# Antibody Fv variants against ribosomal protein uL22

The target was large ribosomal subunit protein uL22 from Planctomycetota.

Target sequence: MAQIRSESKFVRISSSKLKTTADLIRGQRIRLAQQSLEYLPNRGAKLLRKCLASLVANAEDRGVRNADNLVLTKVEIGTGPIMRRIRPMSRGQAFVIRKRLSHIFMAVDVPELS

Starting Fv, numbered sequentially along each chain: VH: EVQLVQSGAEVKKPGASVKVSCKASGYNFFFTALYWVRQAPGQGLEWIGEILVVSGGTNFNEKFKSRATLTVDTSTSTAYLELSSLRSEDTAVYYCARLQEDYYWGQGTLVTVSS VL: DIQMTQSPSSLSASVGDRVTITCKASQNVGFDLAWFQQKPGKAPKGLIRSATTRQSGVPSRFSGSGSGTDFTLTISSLQPEDFATYYCQQLGSDDFTFGQGTKVEIK

Predicted starting complex, target first:
């Protein structure tokens, strides 16, 4: 069994904000996952939808005829590096804001392709 | 504990309509798809159509497209198949199913069409 | 649209036998093929999705193989509870057609 994969690294959102939506679409057929993500109004759903579109494109490049019915078996959210931001304050002072980035990994399982 | 519980058996005359219900429990109904399949006595399985609950979008076997209607009621987590202009060859057990990563089927609803 | 032809339409076998059922699609369906088991008076039960992936709770003696147009369900050592009718279904187009079924009977 081979995998077709896509990933979105260094997305500017916390993993906790992605995880609920990722759990919702795991195990859905791609057609349903696309519609579920389109319905949801949050930024995490938009980022997941972009990653899913890449997965579909990768499947089509590998010769999958109708990717819409493949089962989305892997939706994993990884923690990425902390992005440091400096916010100026009055009187020349500054403080550091830390934002954690996340990674999105998606896959479908396919039989071997020649 | 996913369950799909269907309405009881129906007897109809030719030309009538039937509406079979399928009540879902144990999962998030809104973010799912439901399939309808039938099986005539002693025969194989025949796909009727699919409804994606989140959008209301439907997809039909061309054989049934003019006579079948798929709807959902999200407040009761219930899907419906309505089949109109019934004929004797529509006598079958009608199943609803959730066919995603895991597969769950309703118990079936016998619809008998006789004069 | 896509015709699914199962072979054989029926077979007789003994407990412990290796059983092979084939399913041929009239067009390439990629990997979008499921296998189901149905016993008399019962709803179908899912066995295999995506040509090769066993459903949860399905014994390891059931295996699926193939892609494109030619698919196989194998039962490596038939058990008494495996006497049933088996169906393939393609999901590679919008009409989701079933094969005609293969009845596995006790010899």
């Amino acid at each position: 069994m081979a995998q077709i994969r896509s990933e979105s690294k260094f997305v500017r959102i916390s993993s906790s904000k992605l995880k609920t939506t990722a759990d919702l679409i795991r195990g859905q057929r791609i057609r349903l996952a696309q519609q579920s993500l389109e319905y949801l109004p949050n930024r995490g759903a938009k980022l997941l939808r972009k990653c899913l579109a890449s997965l579909v494109a990768n499947a089509e490049d590998r010769g999958v005829r109708n990717a819409d019915n493949l089962v989305l078996t892997k939706v994993e959210i990884g923690t990425g590096p902390i992005m440091r931001r400096i916010r100026p304050m009055s009187r020349g002072q500054a403080f550091v804001i830390r934002k954690r980035l996340s990674h999105i990994f998606m896959a479908v399982d396919v039989p071997e392709l020649s | 504990e996913v369950q799909l519980v269907q309405s009881g058996a129906e007897v109809k005359k030719p030309g009538a309509s039937v509406k079979v219900s399928c009540k879902a429990s144990g999962y998030n109904f809104f973010f799912t798809a439901l399939y309808w399949v039938r099986q005539a006595p002693g025969q194989g399985l025949e796909w009727i159509g699919e409804i994606l609950v989140v959008s209301g979008g439907t997809n039909f076997n061309e054989k049934f497209k003019s006579r079948a209607t798929l709807t959902v009621d999200t407040s009761t987590s219930t899907a419906y198949l309505e089949l109109s202009s019934l004929r004797s060859e529509d006598t079958a057990v009608y199943y609803c199913a959730r066919l995603q990563e895991d597969y769950y089927w309703g118990q079936g609803t016998l619809v008998t069409v006789s004069s | 649209d896509i015709q699914m032809t199962q072979s054989p339409s029926s077979l007789s076998a003994s407990v412990g036998d290796r059983v092979t059922i084939t399913c041929k699609a009239s067009q390439n369906v990629g990997f979008d093929l499921a296998w189901f088991q149905q016993k008399p008076g019962k709803a179908p039960k899912g066995l295999i999705r995506s040509a090769t992936t066993r459903q949860s709770g399905v014994p390891s003696r059931f295996s699926g193989s193939g892609s494109g147009t030619d698919f196989t369900l194998t039962i490596s050592s038939l058990q008494p509870e495996d006497f049933a009718t088996y169906y393939c279904q393609q999901l590679g187009s919008d009409d989701f057609t079933f094969g005609q079924g293969t009845k596995v009977e006790i010899k």

All structures and binding outcomes here were computed, not measured.

## The light-chain loops near target residues 63–69

The light-chain S93I variant showed better predicted binding than the starting design. In CDR-L3, Ser93 had only grazed target Asn69, whereas isoleucine packed against target Asn66. Heavy-chain Gln100 and Tyr103 gained hydrogen bonds to target Arg29, while light-chain Gly92 and Asp94 lost their bonds to target Asn66 and Arg31, so the benefit may have reflected a broader resettling. This variant became the baseline, the best design so far.

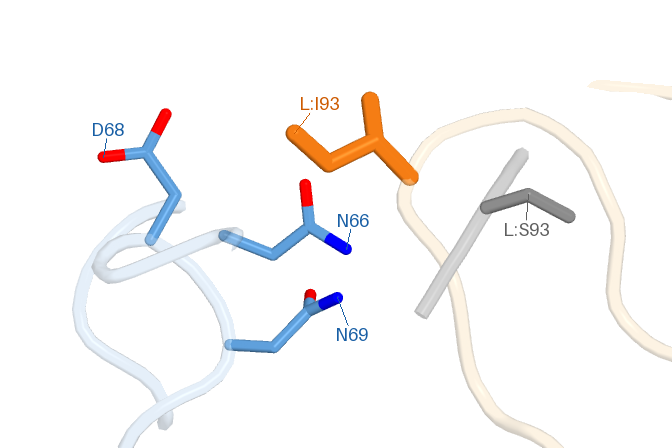
Light-chain S93I near target Asn66 and Asn69, with the old side chain gray, the new one orange and target residues blue. The close-ups each come from a single predicted structure, whose polar contacts are dashed; only those that persist from model to model count as bonds in the text.

Under light-chain G30Q, predicted affinity went up. Gly30 in CDR-L1 had made no stable contact. Glutamine hydrogen-bonded to the backbone of target Gly63 and Arg65 and lay against Val64 and Arg65, suggesting that its length and amide suited this loop. The substitution was kept.

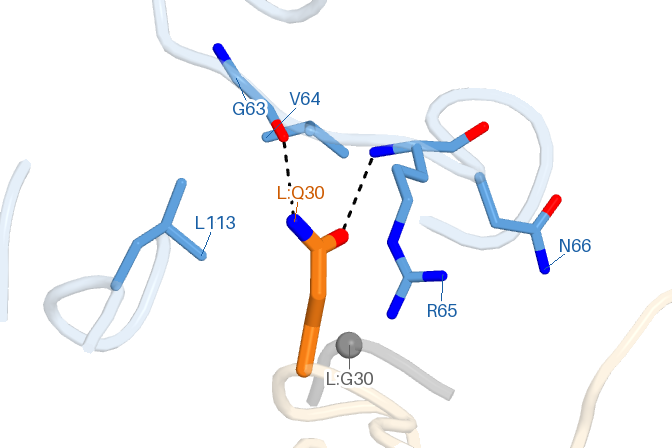
Light-chain G30Q beside target Gly63, Val64 and Arg65.

The light-chain G92F variant was predicted to be about as good a binder as the baseline. Where glycine had brushed target Asn66, phenylalanine packed against Arg65 and Asn66 and made a backbone hydrogen bond to the latter. Light-chain Asn28 lost its backbone bond to target Arg65, perhaps cancelling the gain. Gly92 stayed.

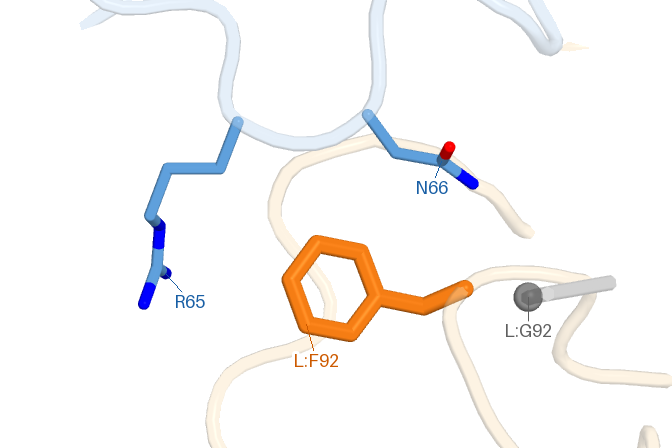
Light-chain G92F beside target Arg65 and Asn66.

## The target's helical face and loops

The variant combining heavy-chain V54I with light-chain T52S showed poorer predicted binding. In CDR-H2, isoleucine kept target Tyr39 but traded Gln35 for Ser36, and heavy-chain Gln100 lost its packing against target Gln28. Light-chain residue 52 remained on the fringe of target Met1 and Pro111. The bulkier isoleucine seemed the likelier cause, but neither substitution was tested alone, and neither was kept.

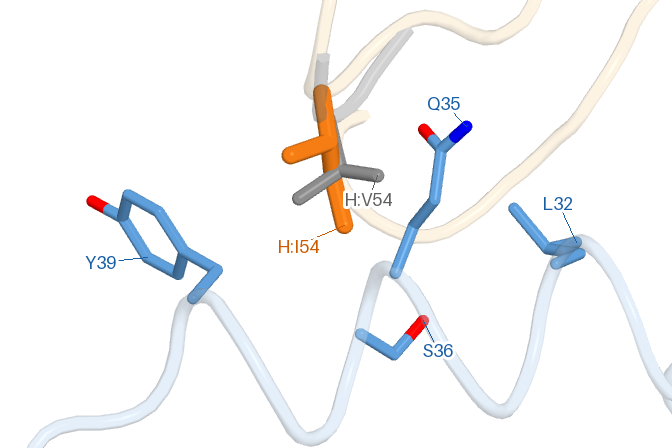
Heavy-chain V54I among target Gln35, Ser36 and Tyr39.

With light-chain Q30W, computed affinity went down sharply. Tryptophan settled against target Val64, Leu70, Val110 and Pro111, giving up glutamine's bonds to the target backbone. Its light-chain neighbours gained contacts, including a salt bridge from Asp32 to target Arg29, but heavy-chain Leu99 and Gln100 lost their hydrogen bonds to that arginine. The large ring apparently bought hydrophobic packing at the cost of the wider fit.

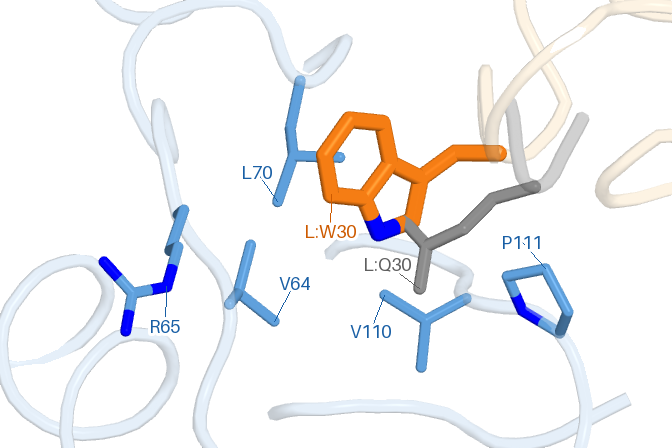
Light-chain Q30W near target Val64, Leu70, Val110 and Pro111.

The light-chain Q30S variant was a worse predicted binder than the baseline. Serine held no lasting contact, and heavy-chain Gln100 came away from target Gln28. Although polar, serine was probably too short to reach the backbone that glutamine had bonded to. Gln30 remained.

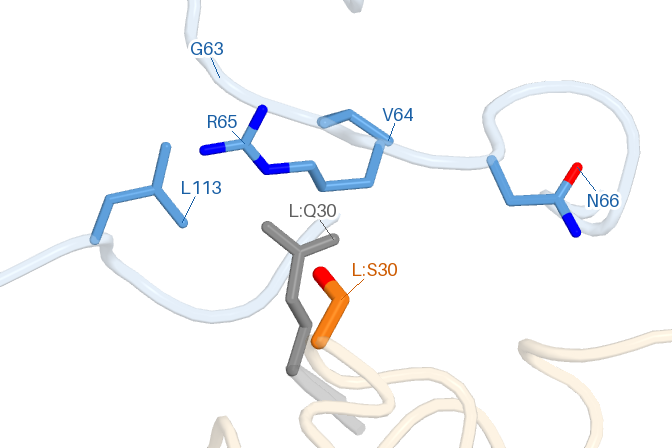
Light-chain Q30S beside target Gly63, Val64 and Arg65.

The heavy-chain F31I and E101R variant showed poorer modelled binding. Phe31 in CDR-H1 had nestled among target Leu24, Ser36, Tyr39 and Leu40, with a backbone hydrogen bond to Gln28; isoleucine retained only Leu24. In CDR-H3, arginine preserved glutamate's backbone bond to target Gly27 and its packing against Gly27 and Val71. The contacts pointed to the missing ring, though the charge reversal could also have mattered. Both substitutions were dropped.

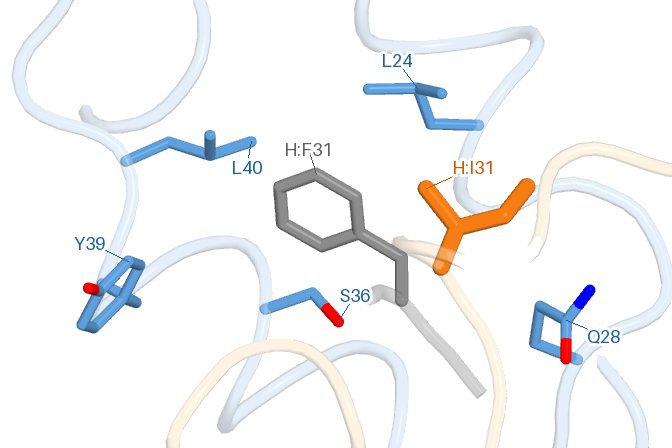
Heavy-chain F31I among target Leu24, Ser36, Tyr39 and Leu40.

Under heavy-chain F30R, predicted affinity fell. Phenylalanine had rested against target Tyr39, which arginine scarcely reached. Heavy-chain Phe31 also lost that tyrosine, although heavy-chain Ser55 picked it up. The adjacent phenylalanines probably worked together to cover this helical surface, and both stayed.

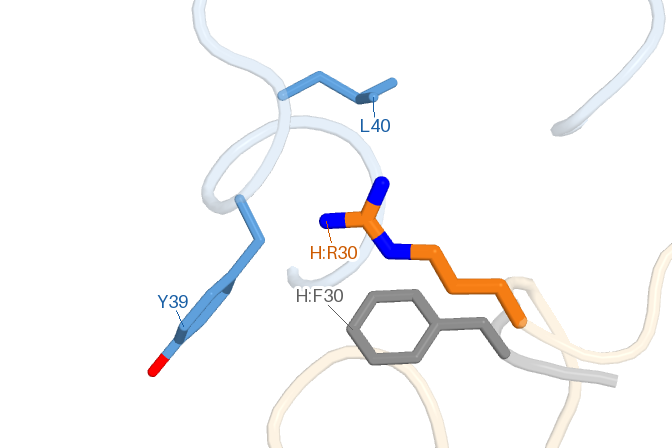
Heavy-chain F30R beside target Tyr39 and Leu40.

## Around target Arg29 and Arg31

The variant pairing heavy-chain N59D with light-chain S50D was a far worse predicted binder than the baseline and was discarded. Heavy-chain Asn59 had had no stable partner, and light-chain Ser50 had only skimmed target Pro111. The new complex could not be modelled reliably, so contacts could neither explain the loss nor assign it to either aspartate.

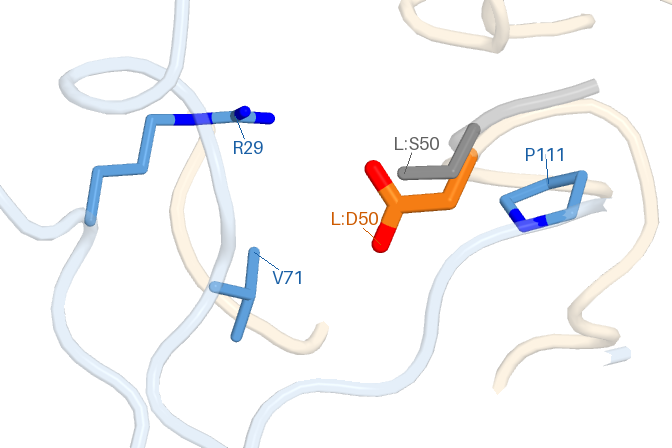
Light-chain S50D, overlaid on the baseline pose, near target Arg29, Val71 and Pro111.

The heavy-chain E50Q variant showed much poorer predicted binding. Glu50 in CDR-H2 had formed a salt bridge with target Arg31, whereas glutamine found no steady partner. Heavy-chain Gln100 also lost packing against target Gln28 and Arg29. Since glutamine nearly matches glutamate in shape, the charge was probably what mattered. Glu50 was retained.

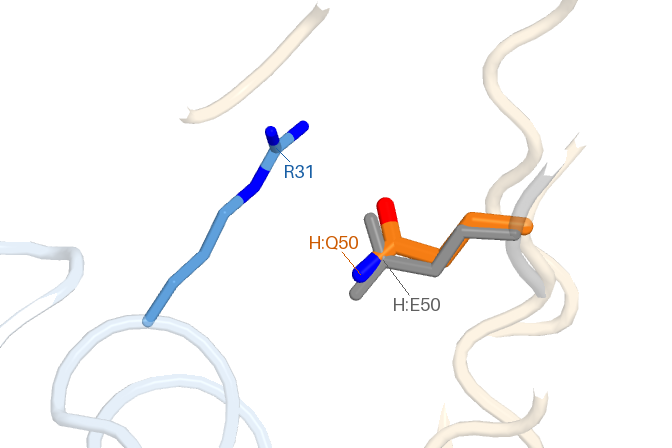
Heavy-chain E50Q beside target Arg31.

With heavy-chain L99F and light-chain L91D together, predicted affinity rose. Heavy-chain residue 99 kept its backbone hydrogen bond to target Arg29. Light-chain Asp91 kept the leucine's backbone bond to target Asn69 and added a salt bridge to Arg29, while light-chain Asp32 gained a hydrogen bond to target Asn69. Pairing the arginine with a carboxylate was a plausible explanation, but the substitutions were never separated. Both entered the baseline.

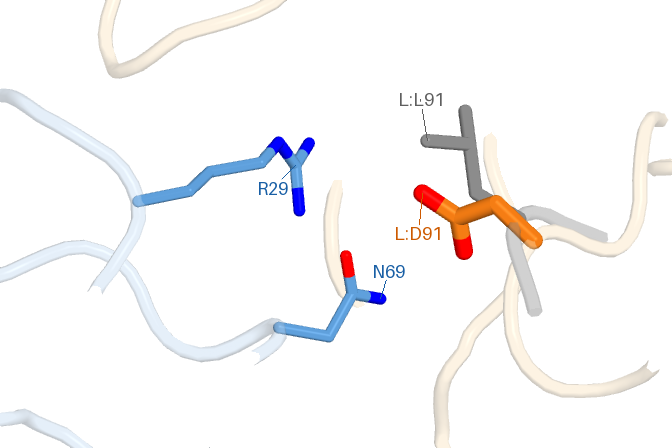
Light-chain L91D beside target Arg29 and Asn69.

The heavy-chain Y35H variant was computed to bind about as well as this baseline. Tyr35 in CDR-H1 had been hydrogen-bonded to target Arg31, and histidine made no persistent contact. That bond seemed dispensable, perhaps because heavy-chain Glu50 still held the arginine. Tyr35 stayed.

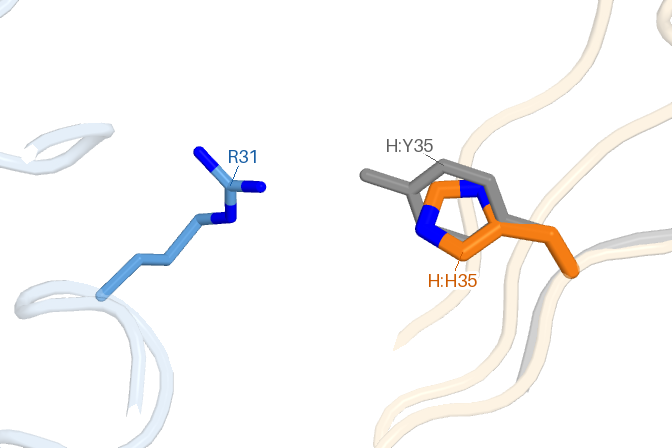
Heavy-chain Y35H beside target Arg31.

## CDR-H1 and CDR-H2 on the helices

The heavy-chain F31K variant showed far poorer predicted binding. Lysine kept the contact with target Leu24 and the backbone bond to Gln28, and added a hydrogen bond to the Arg26 backbone. However, it lost target Ser36, Tyr39 and Leu40, and heavy-chain Phe30 lost Tyr39 too. A flexible, charged side chain was apparently a poor replacement for a ring in this largely nonpolar patch.

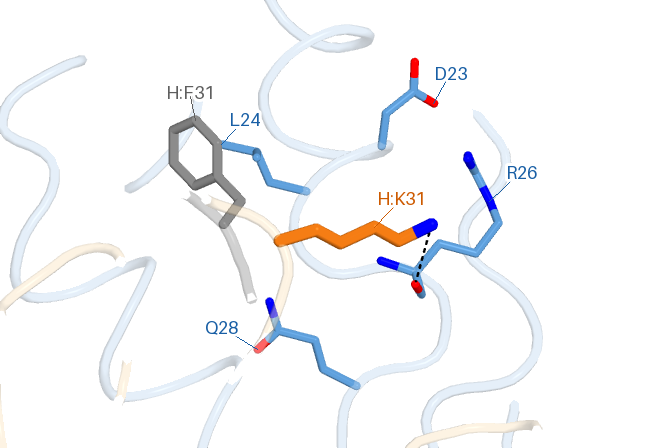
Heavy-chain F31K near target Leu24, Arg26 and Gln28.

Under heavy-chain F31L with light-chain N28H, modelled affinity went down. Leucine held target Leu24, Ser36 and Gln28 but fell short of Tyr39 and Leu40. Histidine kept the backbone bond to target Arg65 and added a side-chain hydrogen bond to it. The pairing left the cause uncertain, though every replacement of heavy-chain Phe31 had lost target Tyr39 and Leu40. The baseline was unchanged.

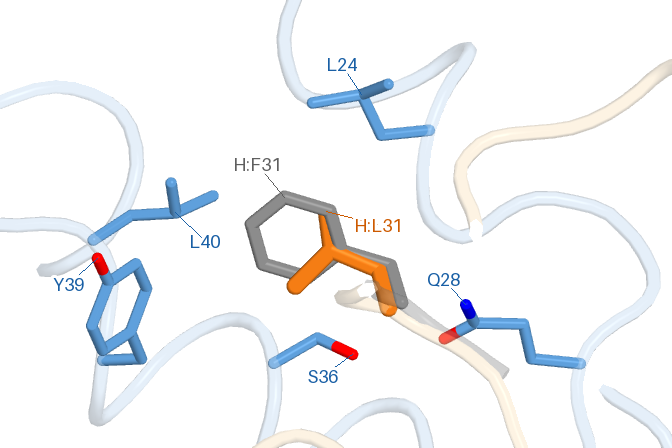
Heavy-chain F31L among target Leu24, Ser36, Tyr39 and Leu40.

The heavy-chain A33I and L52F variant was a worse predicted binder than the baseline. Ala33 had hardly touched target Leu32, whereas isoleucine packed against Arg31 and Leu32. Phenylalanine added target Arg31 to the leucine's contacts with Leu32 and Gln35. Meanwhile, heavy-chain Asn28 left target Leu24, and heavy-chain Phe31 and Gln100 lost contacts with target Gln28. The combined bulk may have displaced these neighbours, and neither substitution was kept.

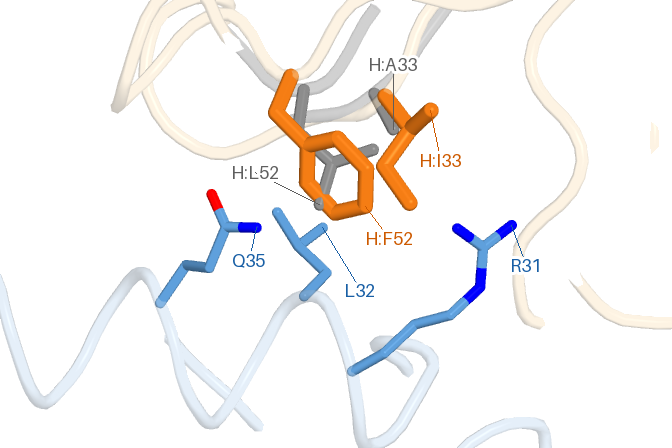
Heavy-chain A33I and L52F beside target Arg31, Leu32 and Gln35.

## CDR-H3 and CDR-L1 along the target backbone

With heavy-chain F99W, predicted affinity declined. Tryptophan packed against target Arg29 but lacked phenylalanine's backbone hydrogen bond to it. Heavy-chain Gln100 also lost both its bond and its packing there. Leucine and phenylalanine had each supported these interactions, so tryptophan was probably too large, and Phe99 stayed.

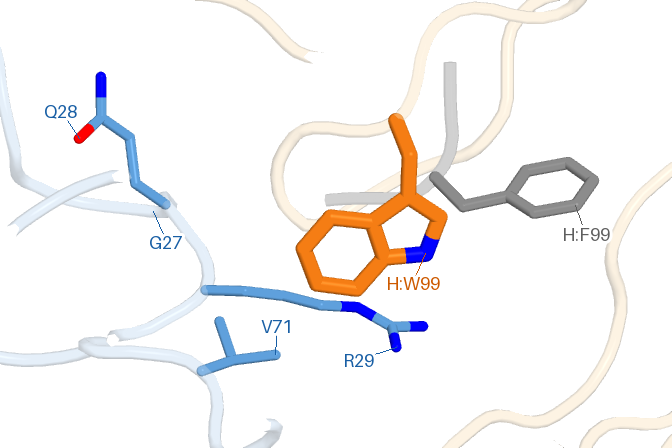
Heavy-chain F99W near target Gly27, Gln28 and Arg29.

The light-chain Q30D variant was predicted to be a far worse binder than the baseline. Glutamine had bonded to the backbone of target Gly63 and Arg65 and packed against Val64, Arg65 and Leu113. No trustworthy pose emerged with aspartate, leaving no new contacts to interpret. Its shorter, charged side chain may simply have been unable to replace glutamine's hydrogen-bond-donating amide.

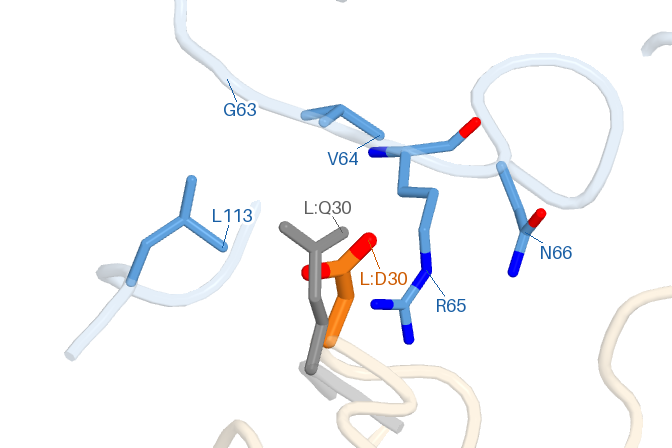
Light-chain Q30D, overlaid on the baseline pose, near target Gly63, Val64 and Arg65.

## The whole interface

The best design carried light-chain G30Q, L91D and S93I with heavy-chain L99F. It was predicted to bind far better than the starting Fv, and its interface was modelled with confidence.

Final sequence: VH: EVQLVQSGAEVKKPGASVKVSCKASGYNFFFTALYWVRQAPGQGLEWIGEILVVSGGTNFNEKFKSRATLTVDTSTSTAYLELSSLRSEDTAVYYCARFQEDYYWGQGTLVTVSS VL: DIQMTQSPSSLSASVGDRVTITCKASQNVQFDLAWFQQKPGKAPKGLIRSATTRQSGVPSRFSGSGSGTDFTLTISSLQPEDFATYYCQQDGIDDFTFGQGTKVEIK

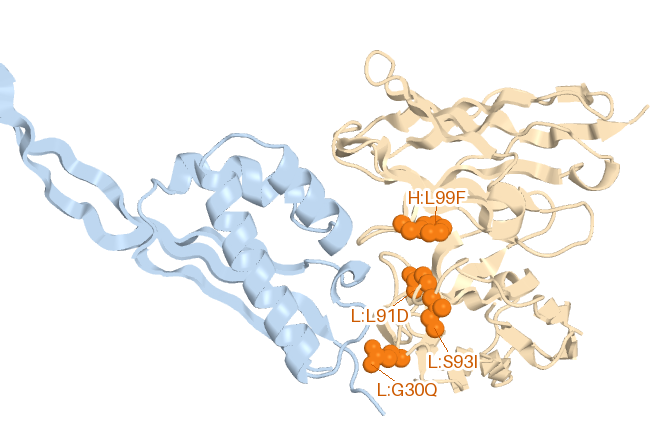
The final complex, with the target pale blue, the binder pale orange and the substituted side chains as orange spheres.

On the target's helical face, the predictions favored aromatic rings at heavy-chain positions 30 and 31, covering target Leu24, Tyr39 and Leu40. They favored an acid at heavy-chain 50 opposite target Arg31, and light-chain Asp91 opposite target Arg29, although that aspartate was tested only alongside heavy-chain Phe99. At light-chain 30 they preferred glutamine, long and polar enough to bond to the backbone of target Gly63 and Arg65. Isoleucine was favored over serine at light-chain 93, though it was not among the final interface's main contacts.

The predictions argued against neutralizing heavy-chain Glu50, replacing the rings at heavy-chain 30 and 31, or putting a short, acidic or bulky aromatic residue at light-chain 30. They also discouraged tryptophan at heavy-chain 99 and enlarging heavy-chain 33 and 52 together. Extra packing generally failed to help when it cost the backbone hydrogen bonds around target Gln28 and Arg29.